Client: A phenylalanine sits on a loop of this site, directly beside an arginine. The target is the cyanophage baseplate Pam3 plug gp18 domain-containing protein.

Target sequence: MLQIPLKNLPSQEFQVVLDNQNCTIFVYWRFGLMFLDLTVGDNVVCRGAICRNGASITQFPSLYFRGSLHFWDTQGNQKSPQWDGLADRYVLLYLSEGEEVPLALQY

Starting minibinder: GITIKEKNLNEEDDPYYLTVKMAKEKGIKDEDKIVDFYEKYMKKRGGYVSRDDAREVARAILKKL

A model of the two together, with the target as the first chain:
Amino acid sequence: MLQIPLKNLPSQEFQVVLDNQNCTIFVYWRFGLMFLDLTVGDNVVCRGAICRNGASITQFPSLYFRGSLHFWDTQGNQKSPQWDGLADRYVLLYLSEGEEVPLALQY
Amino acid sequence: GITIKEKNLNEEDDPYYLTVKMAKEKGIKDEDKIVDFYEKYMKKRGGYVSRDDAREVARAILKKL
């Protein structure tokens, strides 16, 4: 399990290597809702996936992405992520393929 | 390391913004019609959305109209 660091920004894009997968992640806010786009190499895995607490952001298996992405409210209140807390309260987590999903992410 | 870049929102490619624009231009306040617009724009841009998720978006849009 790896924490992907974020900034308190309403829209941000970055590249990160996750288990030898060259990922581009775009996280953006629209009036109360957080969305995520994921591209691995040149292959789009998802666009406009709603970011909620605990649930895998990529809802379906993809041939181009192994593992899973999750937001977690570190205060335990199971709140969906908000842009002004991305640097501390709302963490983005990567779980490797086959890694056990922590109980805290199952609420 | 990770280099984070603030990315400007491209309104013309954004299903959320396009749906708000369409609803305002046509004076539409019907939740089901807004869901249909959002699903259509999401499909056009290669995104997947369930009807339940699209309804959550439509409800957020209705609060802003």

Consultant: Every structure and outcome here is computed, and none is measured. Each trial makes a replacement in the binder and is compared with the template, the best design so far.

Client: What does phenylalanine in place of Arg45 do?

Consultant: It ranks far worse. The binder's arginine, on the second helix, hydrogen-bonds to the backbone of target Arg47. The variant cannot be placed reliably, so losing that bond is only a possible cause.

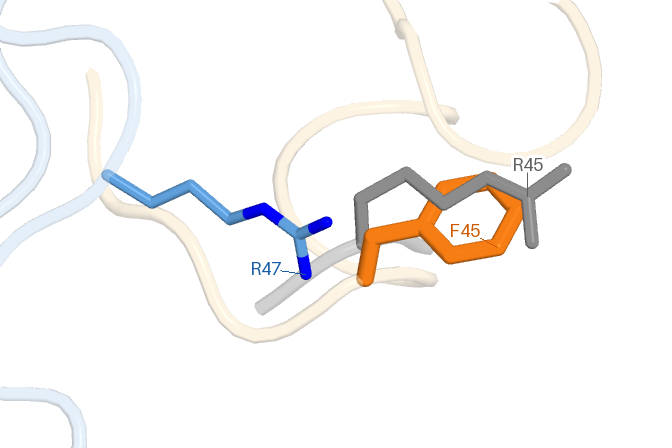
Phenylalanine in place of Arg45 near target Arg47, with the old side chain gray, the new one orange and target residues blue. Throughout, dashed lines are the polar contacts of just the one model drawn; the text goes by what most predictions agree on, which may be fewer bonds.

Client: And methionine in place of Ile4?

Consultant: That is predicted to bind worse. In the binder's opening loop, isoleucine nestles against target Leu6, Lys7, Gln12 and Phe14. Methionine only grazes Phe14, suggesting that its flexible, unbranched chain fills the space poorly.

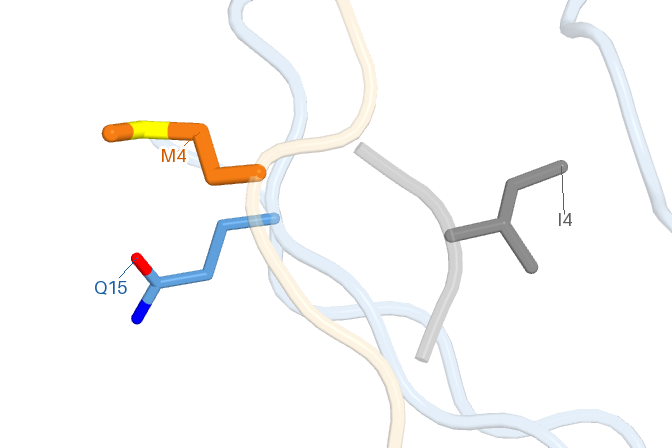
Methionine in place of Ile4 near target Gln15, with the old binder overlaid on the new pose.

Client: What about methionine in place of the binder's Leu9?

Consultant: It ranks better and becomes the template. Both side chains lie against target Phe26 and Tyr28, so the contacts alone do not explain the gain. A pliable, sulfur-containing chain may fit those rings more closely.

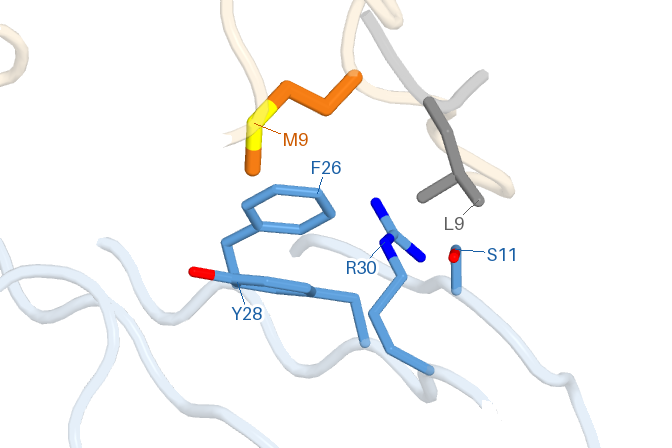
Methionine in place of Leu9, with target Ser11, Phe26, Tyr28 and Arg30.

Client: Aspartate in place of Glu6?

Consultant: This is expected to hurt. Either acid touches target Leu9 from the binder's loop, and binder Asn8 even gains hydrogen bonds to target Ser11 and Arg30. The contacts leave the decline unexplained.

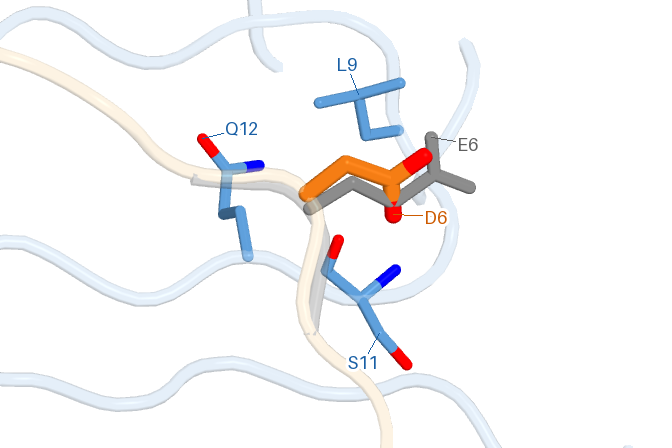
Aspartate in place of Glu6, with target Leu9, Ser11 and Gln12.

Client: How does tyrosine in place of Asp53 fare?

Consultant: It is far inferior by the score. The aspartate, on the binder's third helix, touches target Ile50, hydrogen-bonds to Gln59 and forms a salt bridge with Arg52. Tyrosine reaches the same residues and keeps a bond to Gln59, but lacks the charge for the bridge, which probably matters more.

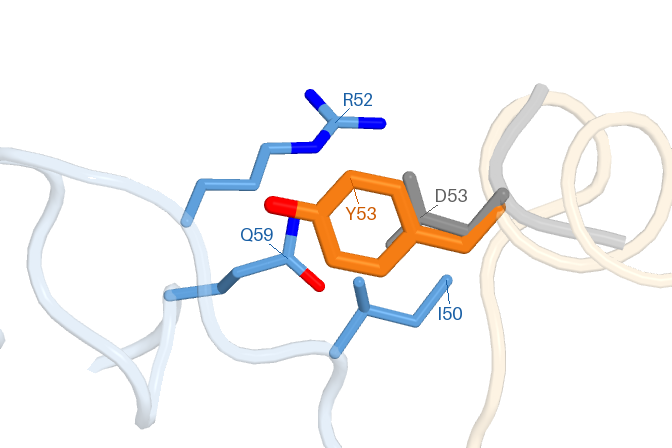
Tyrosine in place of Asp53, with target Ile50, Arg52 and Gln59.

Client: And glutamate in place of Asp14?

Consultant: It is predicted to bind much worse. The salt bridge from this binder loop to target Arg30 survives, and contacts appear elsewhere, including binder Val20 against target Phe31. Nothing there accounts for the drop, though the longer acid might strain the loop.

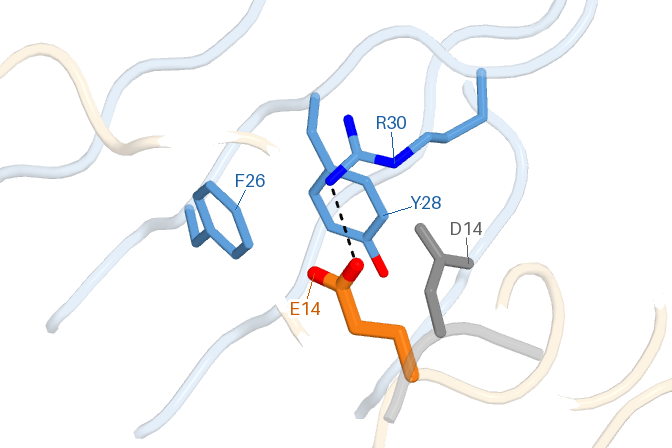
Glutamate in place of Asp14, with target Phe26, Tyr28 and Arg30.

Client: What happens with tryptophan in place of Asp53?

Consultant: The design ranks far worse. Tryptophan lies against target Ile50, Arg52 and Gln59, but gives up both the aspartate's salt bridge and its hydrogen bond. A broad ring seems a poor trade for charge here.

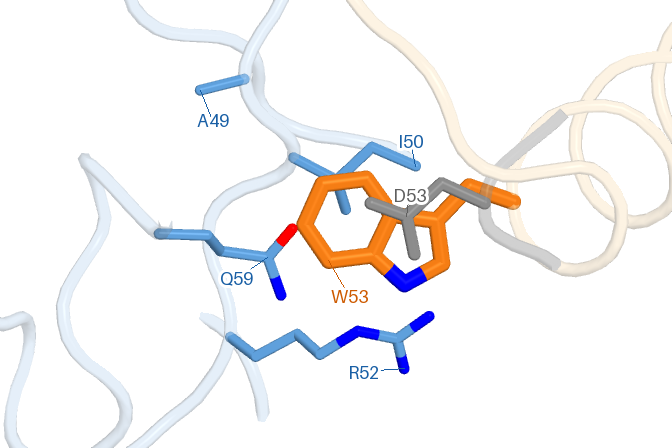
Tryptophan in place of Asp53, with target Ile50, Arg52 and Gln59.

Client: Proline in place of Tyr16?

Consultant: This is predicted to stabilize the complex, and it joins Met9 in the template. Where tyrosine touches target Arg30, proline also meets Phe31 and Phe35. Binder Asp14 now rests against Arg30 and Val20 against Phe31, although Tyr17 loses its contact with Arg30. A compact ring near the start of the first helix, where proline is usually well tolerated, may let the surfaces settle together.

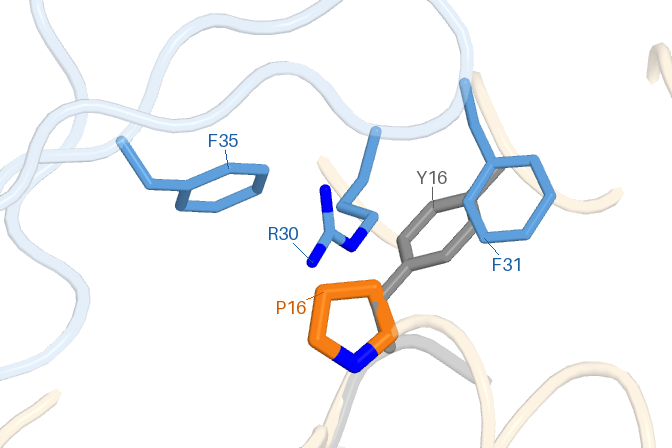
Proline in place of Tyr16, with target Arg30, Phe31 and Phe35.

Client: What about asparagine in place of Asp53?

Consultant: It is expected to hurt badly. Asparagine hydrogen-bonds to target Gln59 but loses the Ile50 contact and the Arg52 salt bridge. Hydrogen bonds from binder Asn8 to target Ser11 and from binder Arg45 to target Tyr28 also go. Since asparagine is about the size of aspartate, missing charge is the likeliest link between the replacements at this position.

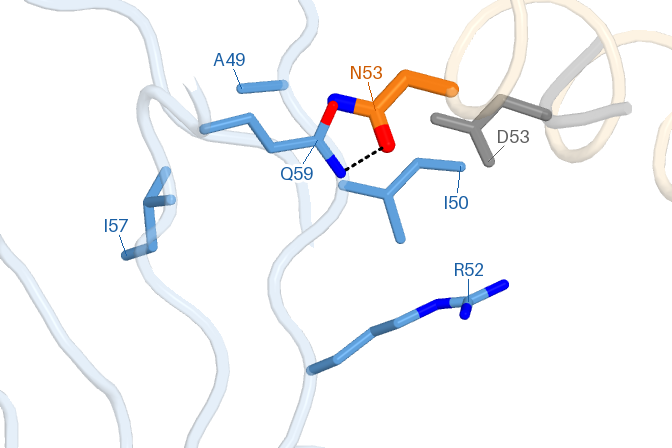
Asparagine in place of Asp53, with target Ile50, Arg52 and Gln59.

Client: Isoleucine in place of Pro16?

Consultant: The two rank about level, so proline stays. Isoleucine touches the same target residues, Arg30, Phe31 and Phe35, with some contacts gained and lost elsewhere. A modest nonpolar side chain appears to be enough.

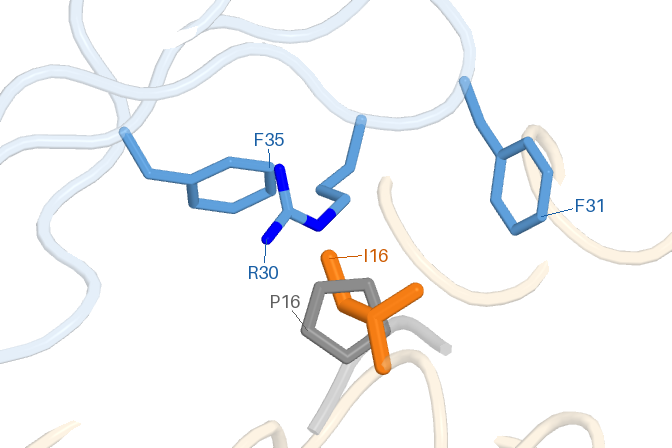
Isoleucine in place of Pro16, with target Arg30, Phe31 and Phe35.

Client: And aspartate in place of Val57?

Consultant: It is predicted to destabilize the complex severely. From the binder's third helix, valine fits against target Leu33, Phe35 and Ile50. The variant has no trustworthy pose, but burying a charge among those greasy side chains would plausibly be costly.

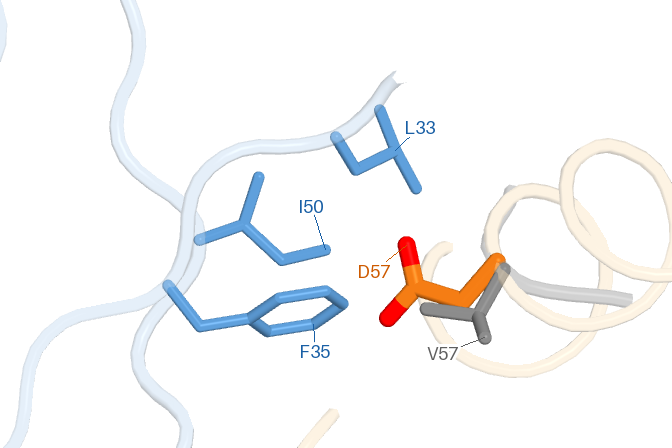
Aspartate in place of Val57, overlaid on the earlier design's pose, with target Leu33, Phe35 and Ile50.

Client: How about tyrosine in place of Arg45?

Consultant: By the score it is far inferior. In this template the arginine forms a salt bridge with target Asp37 and hydrogen-bonds to Tyr28 and the Arg47 backbone, despite lying close to Arg47's positive charge. Tyrosine merely brushes target Val44 and Arg47. Like phenylalanine, it presumably cannot reproduce that polar network.

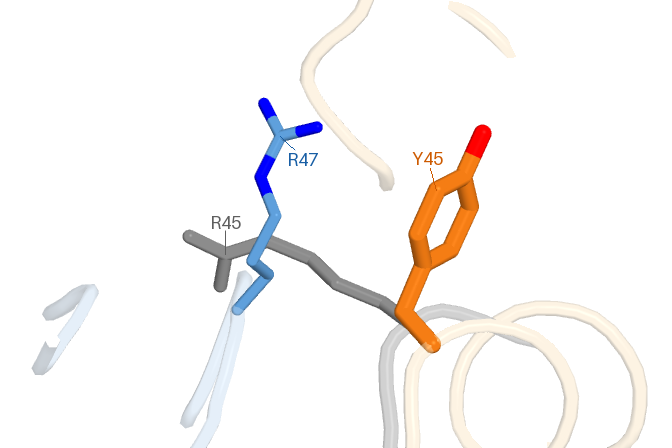
Tyrosine in place of Arg45 near target Arg47, with the old binder overlaid on the new pose.

Client: Valine in place of the binder's Ile4?

Consultant: It ranks much worse. Valine still meets target Lys7, Gln12 and Phe14 but no longer reaches Leu6, and the backbone hydrogen bond between binder Lys7 and target Ser11 disappears. Taken with methionine, this suggests that both length and branching count.

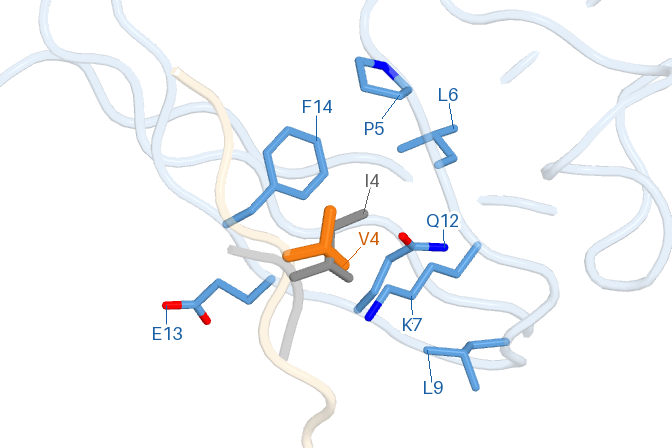
Valine in place of Ile4, with target Leu6, Lys7, Gln12 and Phe14.

Client: What does arginine in place of Pro16 do?

Consultant: The predicted binding is worse. Arginine retains proline's partners and adds a hydrogen bond to target Tyr28, but binder Arg45 loses its own bond to that tyrosine, and Asn8 its bond to target Ser11. A long, positive side chain may also sit uneasily beside target Arg30.

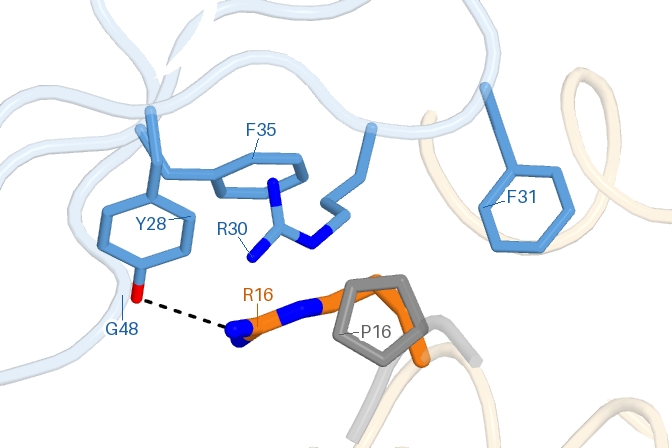
Arginine in place of Pro16, with target Tyr28, Arg30, Phe31 and Phe35.

Client: Tryptophan in place of Tyr17?

Consultant: That is expected to hurt considerably. Tyrosine, on the binder's first helix, only skims target Phe31, while tryptophan makes fuller contact. Although other contacts form, binder Met9 and Arg45 both lose their hold on target Tyr28, so the larger ring may shift the binder.

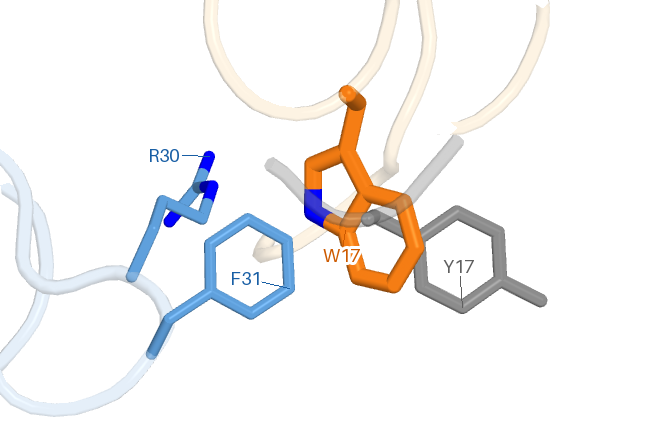
Tryptophan in place of Tyr17, with target Arg30 and Phe31.

Client: And phenylalanine in place of Ile61?

Consultant: It ranks far worse. Isoleucine, on the binder's third helix, leans against target Phe31. No dependable arrangement emerges for the variant, so crowding by the rigid ring is only a guess.

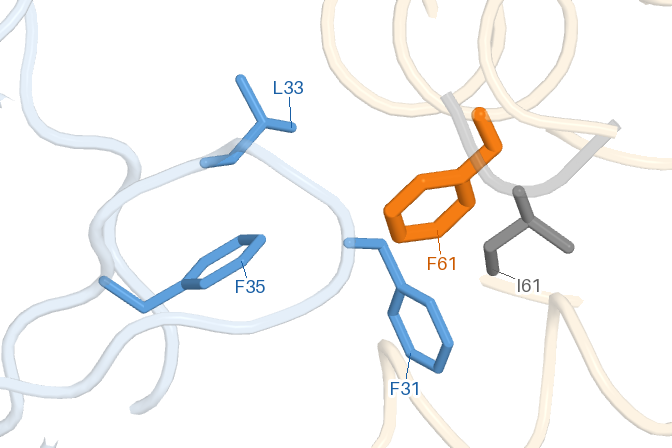
Phenylalanine in place of Ile61, with target Phe31, Leu33 and Phe35.

Client: What about glutamate in place of the binder's Lys7?

Consultant: A large destabilization of the complex is predicted. This loop lysine forms a salt bridge with target Glu13, lies against Phe26 and bonds backbone to backbone with Ser11. The variant's pose is uncertain, but an acid facing Glu13 would be expected to turn attraction into repulsion.

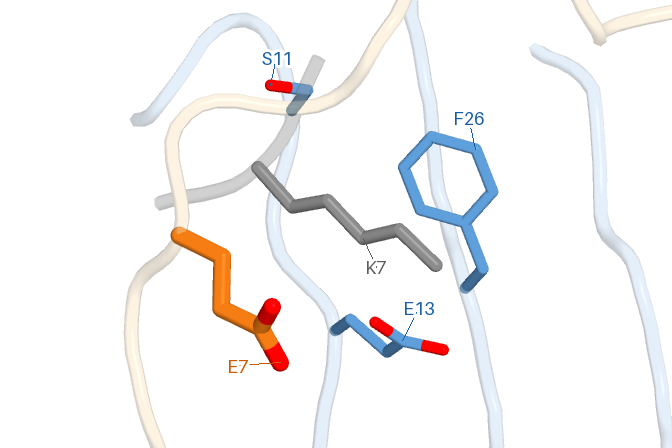
Glutamate in place of Lys7, with target Ser11, Glu13 and Phe26.

Client: Which design comes out best overall?

Consultant: The one with methionine in place of Leu9 and proline in place of Tyr16. It ranks far better than the start, and its interface is predicted with confidence.

Final sequence: GITIKEKNMNEEDDPPYLTVKMAKEKGIKDEDKIVDFYEKYMKKRGGYVSRDDAREVARAILKKL

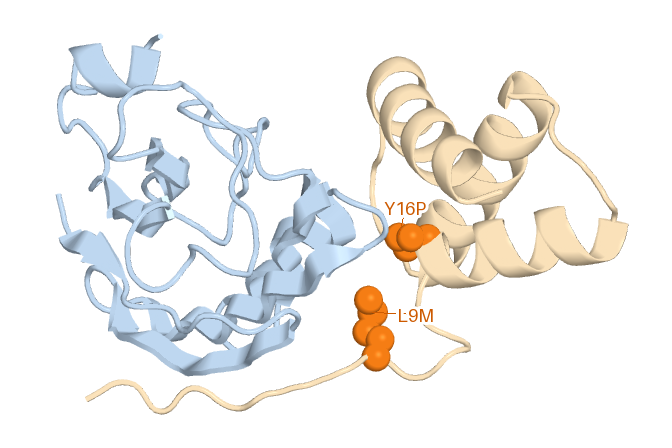
The final complex, with the target pale blue, the binder pale orange and the side chains that differ from the start as orange spheres.

Client: So what does this target want from a binder?

Consultant: The predictions favor closely fitted nonpolar side chains with well-placed charges around them. The binder's opening loop pairs with the target strand at Ser11 and Glu13, and does best with isoleucine at position 4 against target Leu6 and Phe14, and methionine at 9 against Phe26 and Tyr28. Position 16 suits proline or isoleucine beside target Arg30, Phe31 and Phe35, while binder Val57 and Ile61 cover the patch formed by target Phe31, Leu33, Phe35 and Ile50.

The favored charge pairs are binder Lys7 with target Glu13, binder Asp14 with target Arg30, binder Arg45 with target Asp37, and binder Asp53 with target Arg52. The predictions argue against removing or reversing the charges at 7, 45 and 53, changing the length of the acids at 6 and 14, putting a charge at 16 or 57, or adding bulk at 17 or 61.